A binder to the anti-sigma factor antagonist from Umezawaea faced a mixed surface at this site, where helices and loops set leucine, valine and proline beside hydroxyl groups and charged side chains. The chemical problem was to cover the nonpolar parts without leaving polar groups buried and unpaired. All structures and binding effects described here were a model's predictions, and none was measured.

The target had the sequence MRTVPGQDFDAERPRLRVHHRVQDGAVVVEAAGDVDMNTAADLEERLATALASDTPVVADLTGVTFLDSSGLSTLVRCHERGLRAGGSLRLVVATRAVSQPLRLTALDGLLDVYPTLEAALAA

The starting binder, a nanobody, had the sequence QVQLQESGGGLVQAGGSLRLSCVASGRTEDLLARVWFRQAPGKERKFVAAIFRGITNYAESVKGRFTISRDNAKNTVHLQMNSLKPEDTAVYYCHSYSFFSDEEYWGKGTQVTVSS

Structure prediction before any mutation:
């Protein structure tokens, strides 16, 4: 008899992983996976928590593999929250999966987008 | 599956106004945003204005003069262009993108000519 499935949780592994750290005076929120209607609320909660401080927040989206309209709306709401709190939200965008939806909606002209983490931290 | 049709272009003197329209037809429920671009002769196509779920965004060169709006009942987006300048002369294109079909849609453009 083969072993029972020990990987059932892998099929249900979170499609989005979010971590944060402090680097160079900013809170860096790193996201990996899909940002869609099933995961966007988690990203929003994590960004909102980071934006509650008066330090810059960098959302590192280089690990995001898919971004739909729910994800786009979340980024806009977090951007607006940062402005109201007197802080800022900077986005690191390096992959087509994120850059194309932003470009195709023209949100790349509204949001504060950087091609690398180094650029976002130096802003 | 989606067709975009611009209208409202024409010849106008500097300081004048025009109102462009972009009507979408077909399967329009999945369109994300409606974006206006313009292309002057010999130049690259440049962003003008966008509307996404009521959120508007404008190129710096048109802020305060142009207003984008959406009439959902008619599946139409308008670009109200006031205080027009000769440098606004261009073909204006309507653009949208659908996640459902993963396709970009462009209209054929409408000419705006602003004489000094």
């Amino acid at each position: 008899m083969r072993t029972v499935p020990g990987q059932d949780f892998d099929a249900e592994r979170p499609r989005l992983r979010v971590h944060h750290r402090v680097q160079d005076g900013a809170v860096v929120v790193e996201a990996a996976g899909d940002v869609d209607m099933n995961t966007a609320a988690d990203l929003e909660e994590r960004l909102a928590t980071a934006l509650a401080s008066d330090t810059p927040v960098v959302a590192d989206l280089t690990g995001v593999t898919f971004l739909d309209s729910s994800g786009l709306s979340t980024l806009v709401r977090c951007h607006e929250r940062g402005l109201r709190a007197g802080g800022s939200l900077r986005l690191v965008v390096a992959t087509r999966a994120v850059s194309q939806p932003l470009r195709l909606t023209a949100l790349d002209g509204l949001l504060d987008v950087y091609p690398t983490l180094e650029a976002a931290l130096a802003a | 599956q989606v067709q975009l049709q611009e209208s409202g272009g024409g010849l106008v003197q500097a300081g004048g106004s025009l109102r462009l329209s972009c009507v979408a037809s077909g399967r329009t429920e999945d369109l994300l945003a409606r974006v206006w671009f313009r292309q002057a002769p010999g130049k690259e196509r440049k962003f003008v204005a966008a509307i996404f779920r009521g959120i508007t965004n404008y190129a710096e060169s048109v802020k305060g003069r142009f207003t984008i709006s959406r009439d959902n009942a008619k599946n139409t987006v308008h670009l109200q262009m006031n205080s027009l300048k000769p440098e606004d002369t261009a073909v204006y294109y309507c653009h949208s993108y659908s996640f459902f079909s993963d396709e970009e849609y462009w209209g054929k453009g409408t000419q705006v000519t602003v004489s000094s």

Residues were numbered sequentially along each chain. Each variant was made from the best design so far, called the template.

Leu32Asp in CDR1 of the binder, when compared with the starting template, produced much tighter predicted binding. Leucine had packed against target Ser69 and Thr105, whereas aspartate only grazed Ser69. Binder Phe52 and Phe99 now reached Thr105, and Arg53 packed against Ser69, so the shorter, polar residue may have let its neighbours settle closer. This variant became the template.

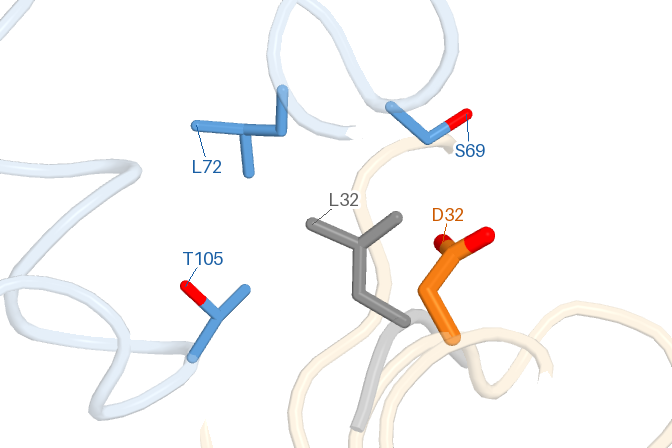
Leu32Asp is shown near target Ser69, Leu72 and Thr105, with the old side chain gray, the new one orange and the target's residues blue. These views use one predicted model apiece and draw its polar contacts as dashes; only those that persist from model to model count as bonds in the text.

Phe52Tyr, Arg53Lys and Phe99Tyr together likely disfavored complex formation strongly. In the template, both phenylalanines had lain against target Ser69, Leu72 and Thr105, and the arginine had hydrogen-bonded to Ser69 and Ser73. The variant could not be placed reliably on the target, and no single substitution could be blamed.

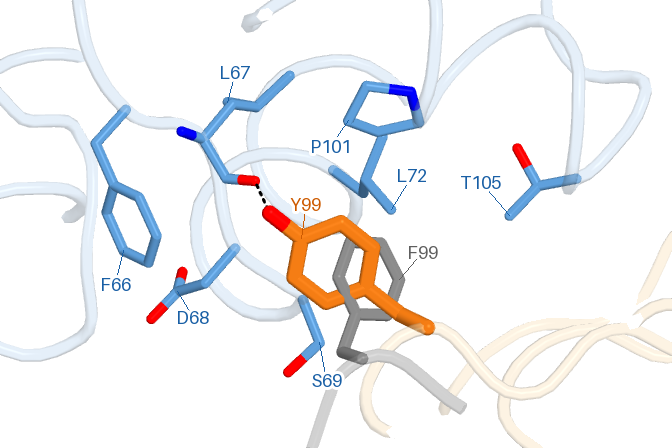
Phe99Tyr is shown with target Phe66 to Ser69, Leu72, Pro101 and Thr105.

Introduced into the template, Asp102Asn in CDR3 produced no net change in predicted binding. Both side chains only brushed target Gln100, so the charge seemed to matter little in this pose. Aspartate was retained.

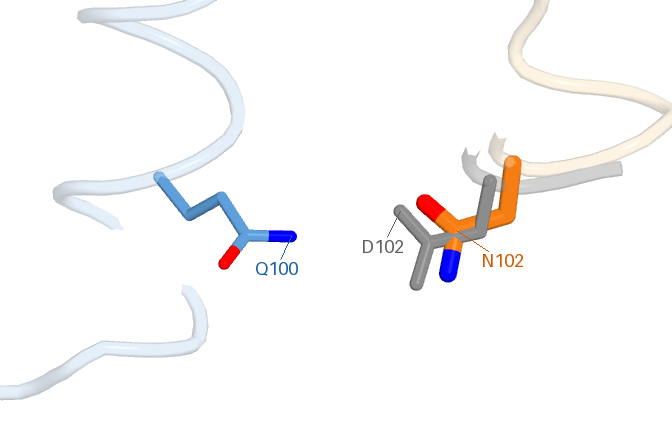
Asp102Asn is shown beside target Gln100.

Given Arg53Asp in CDR2, the model expected essentially unaltered binding. Aspartate kept a hydrogen bond to target Ser73 but gave up arginine's contacts with Ser69, while binder Phe52 exchanged Thr105 for Ser73. A serine hydroxyl can both donate and accept hydrogen bonds, which may explain the tolerance of a charge reversal. The template was unchanged.

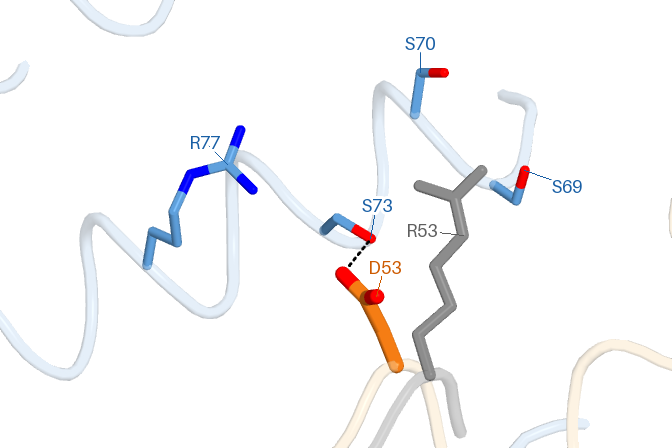
Arg53Asp is shown with target Ser69, Ser70, Ser73 and Arg77.

For the combination of Ala33Thr, Arg53Asp and Gly54Asp, predicted binding improved. Thr33 touched target Thr105 more lightly than alanine had, Asp53 packed and hydrogen-bonded against Ser73, and Asp54 approached Ser73 and Arg77, where glycine had made no lasting contact. Binder Phe47 and Ala50 gained packing on Thr105, although Phe99 lost it and Asn57 left target Leu110. Since Arg53Asp alone had been neutral, the gain presumably involved one or both of the others. All three entered the template.

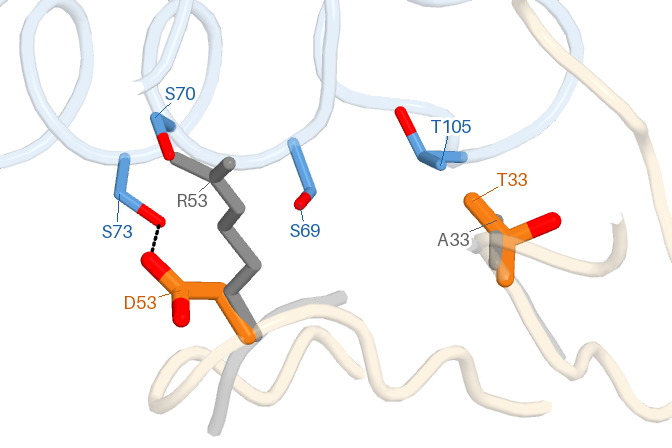
Arg53Asp and Ala33Thr are shown near target Ser69, Ser70, Ser73 and Thr105, with the old binder laid onto the new pose.

Thr33Arg, when compared with this template, produced much looser predicted binding. Threonine had sat just within reach of target Thr105, and with arginine no dependable complex emerged. A long, charged side chain probably found neither room nor a partner there.

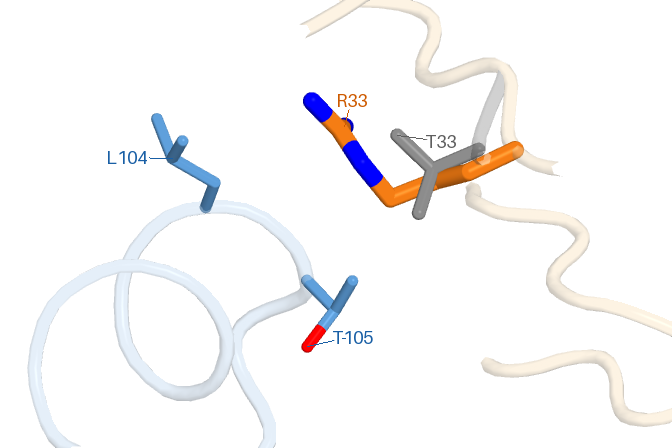
Thr33Arg is shown near target Leu104 and Thr105, with the variant laid onto the template's pose.

Phe52Arg likely disfavored complex formation severely. The CDR2 ring had filled a largely nonpolar patch formed by target Leu72, Thr105 and Leu107, with Ser69 alongside, and the variant had no convincing bound position. Burying a guanidinium group among leucines would be costly, a plausible reason for the loss.

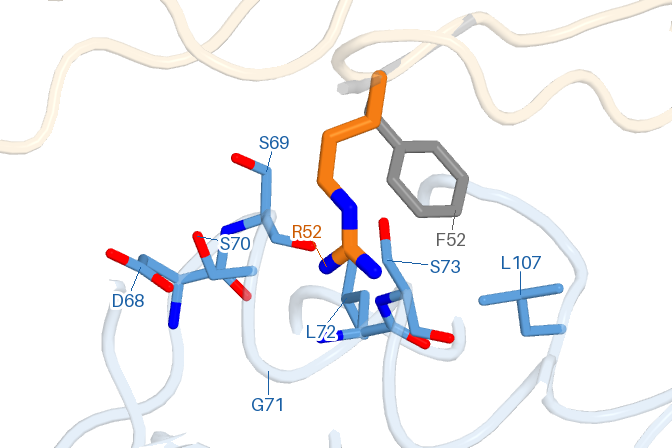
Phe52Arg is shown near target Asp68 to Ser73 and Leu107, with the variant laid onto the template's pose.

Introduced into the template, Asp53Asn produced a large predicted loss in binding. Asparagine kept the hydrogen bond to target Ser73 but not the packing, and binder Phe47, Ala50 and Phe52 all lost Thr105. New contacts from binder Phe52 to Ser73 and Asp102 to Gln100 evidently did not compensate. The shifted interface may account for the loss, but a simple need for negative charge would not, since arginine had earlier matched aspartate.

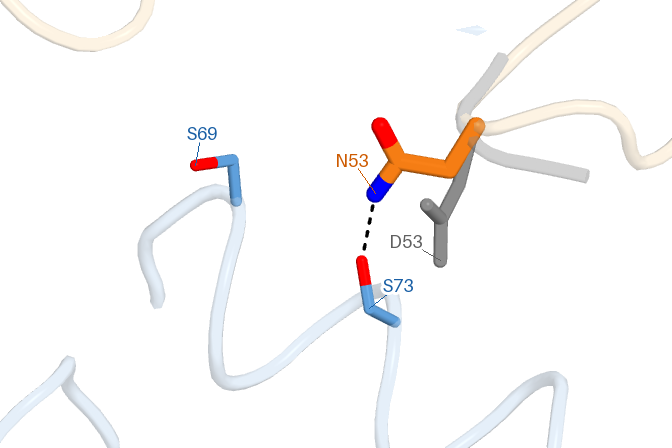
Asp53Asn is shown near target Ser69 and Ser73, with the old binder laid onto the new pose.

Given Asp32Thr, Asp53Glu and Tyr97Pro together, the model expected greatly diminished binding. The aspartates had lain by target Ser69 and Ser73, and Tyr97 in CDR3 had covered Gln100, Pro101 and Leu104. No trustworthy arrangement was found for the variant. Proline would remove that aromatic surface and constrain the backbone, but its effect could not be separated from the other two.

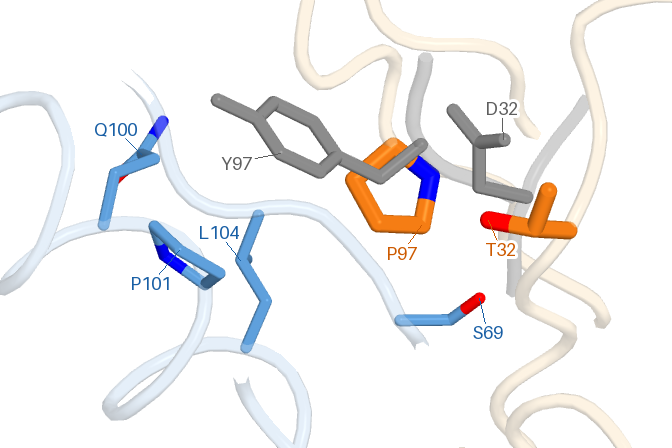
Tyr97Pro and Asp32Thr are shown near target Ser69, Gln100, Pro101 and Leu104, with the variant laid onto the template's pose.

On the matter of Phe52Tyr alone, predicted binding suffered. Tyrosine lay against target Val76 instead of Ser69, Leu72, Thr105 and Leu107, and binder Tyr97 lost Pro101. As with arginine, the patch appeared to resist a polar group, even a single hydroxyl. Phenylalanine was retained.

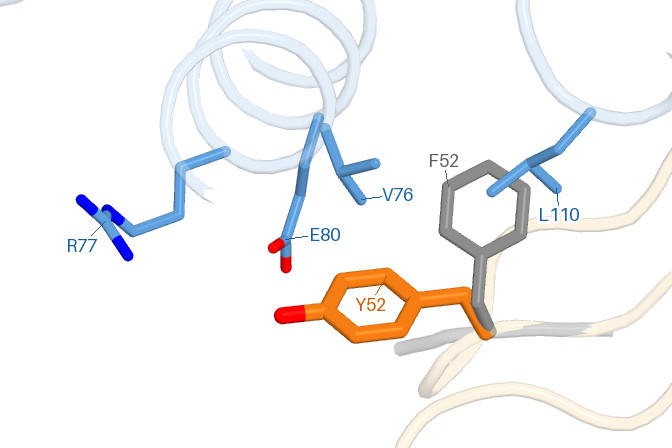
Phe52Tyr is shown near target Val76, Arg77, Glu80 and Leu110, with the old binder laid onto the new pose.

Phe99Gly in CDR3, when compared with the template, produced tighter predicted binding. The ring had spanned target Phe66 to Ser69, Leu72 and Pro101, whereas glycine scarcely reached Phe66. However, binder Asp32 now packed against Asp68, Thr33 against Thr105 and Phe52 against Val76. Despite its extensive contacts, the ring may have held the other loops away from the target. Gly99 was carried forward.

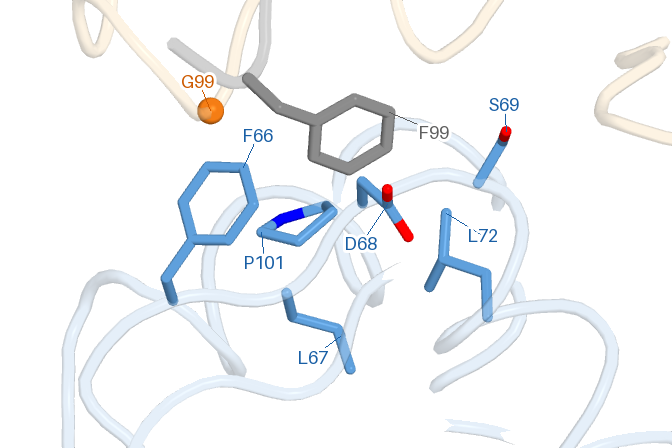
Phe99Gly is shown with target Phe66 to Ser69, Leu72 and Pro101.

Thr33Tyr likely disfavored complex formation. Tyrosine kept threonine's contact with target Thr105 and extended to Leu72 and Pro101, while binder Asp32 gained packing and a hydrogen bond at Ser69. These additions did not explain the loss, although the earlier result with arginine also suggested that this position disliked bulk. Threonine stayed.

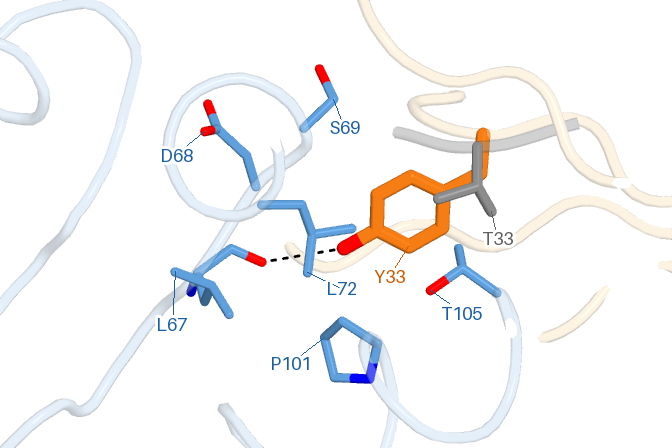
Thr33Tyr is shown with target Leu67 to Ser69, Leu72, Pro101 and Thr105.

Introduced into the template, Asp32Gln produced no net change in predicted binding. Glutamine still packed against target Asp68 and removed the close approach of like charges. Binder Phe100 gained Phe66, and binder Glu104 traded its hydrogen bond to Gln100 for a salt bridge with Arg103. These changes apparently balanced, and Asp32 remained.

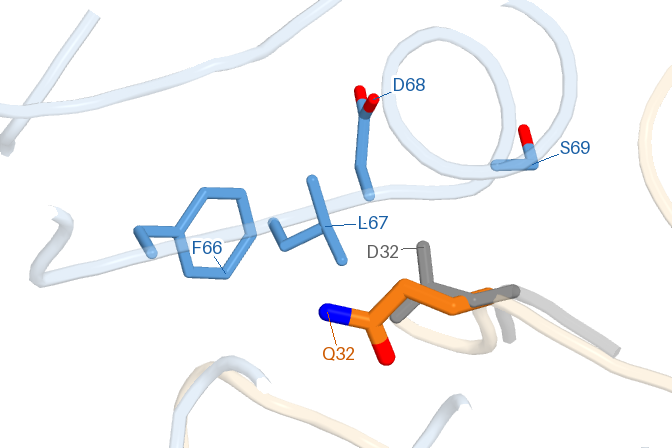
Asp32Gln is shown beside target Phe66, Leu67, Asp68 and Ser69.

Given Asp32Glu, the model expected sharply diminished binding. Aspartate had been tolerated next to target Asp68, but glutamate yielded no credible complex. Because the similarly sized glutamine had been accepted, length alone was an unlikely cause. The longer side chain may instead have pushed its negative charge too near Asp68.

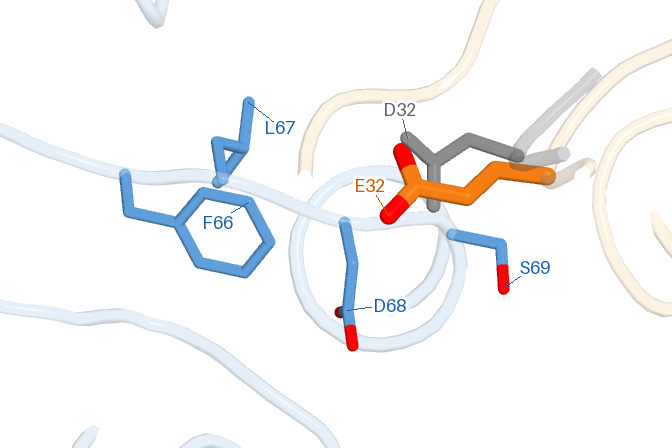
Asp32Glu is shown near target Phe66 to Ser69, with the variant laid onto the template's pose.

In the case of Gly99Ala, predicted binding improved. Where glycine had only skimmed target Phe66, alanine packed against both Phe66 and Asp68. A methyl group probably restored useful contact without the bulk of phenylalanine, and it may also have steadied the loop. Ala99 entered the template.

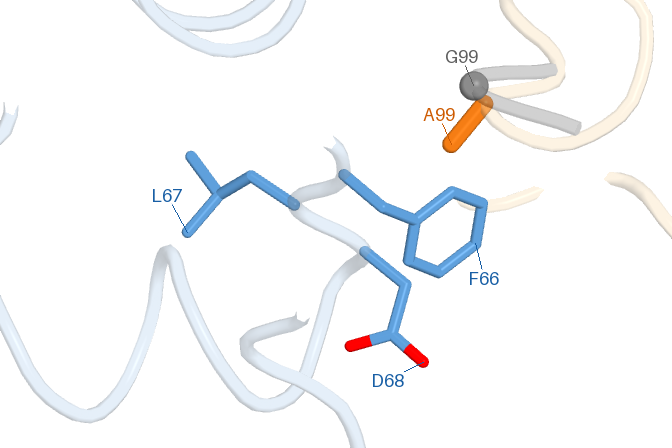
Gly99Ala is shown beside target Phe66, Leu67 and Asp68.

Glu104Gln in CDR3, when compared with the template, produced much looser predicted binding. Glutamine still packed against target Leu104 but lost the hydrogen bond to Gln100, which paired with binder Asp102 instead. Farther away, binder Asp32 lost its packing on Asp68 and its hydrogen bond to the Ser69 backbone. The carboxylate may therefore have helped to orient the whole binder, and it was retained.

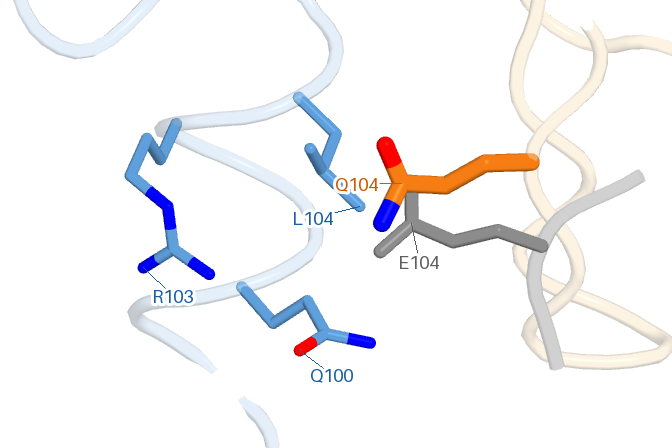
Glu104Gln is shown with target Gln100, Arg103 and Leu104.

The best design overall was the Gly99Ala variant, which differed from the start by Leu32Asp, Ala33Thr, Arg53Asp, Gly54Asp and Phe99Ala. It was predicted to bind far better than the starting nanobody, through a confidently modelled interface.

Its sequence was QVQLQESGGGLVQAGGSLRLSCVASGRTEDLDTRVWFRQAPGKERKFVAAIFDDITNYAESVKGRFTISRDNAKNTVHLQMNSLKPEDTAVYYCHSYSAFSDEEYWGKGTQVTVSS

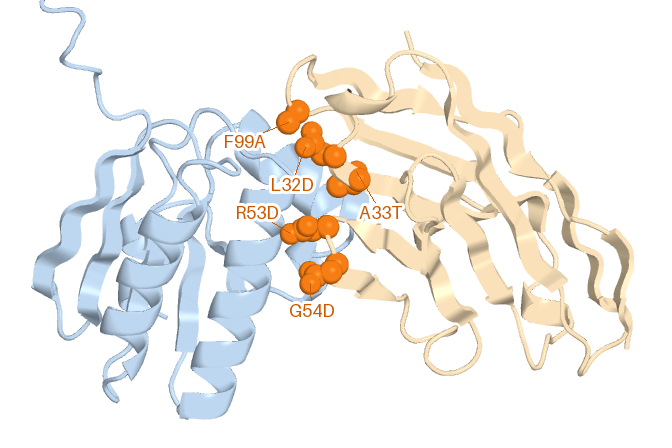
The whole final complex is shown with the target pale blue, the binder pale orange and the side chains that differ from the start as orange spheres.

For this target, the predictions favored a nonpolar centre, with binder Phe52 against target Leu72, Val76, Thr105 and Leu107. Binder Phe47, Ala50 and Ile55 added packing nearby, and Tyr97 covered target Pro101 and Leu104, although none of these was tested alone. Around this centre they favored polar partners: Asp53 for target Ser73, Glu104 for target Gln100, and aspartate or glutamine at binder position 32, beside Asp68 and Ser69. Small residues suited binder position 33, facing Thr105, and position 99, where alanine against Phe66 outperformed both glycine and phenylalanine.

The predictions argued against a hydroxyl or positive charge at binder position 52, bulk at 33, leucine or glutamate at 32, and the amide counterparts of Asp53 and Glu104. Throughout, how a side chain allowed the rest of the binder to sit appeared to matter more than how much of the target it touched itself.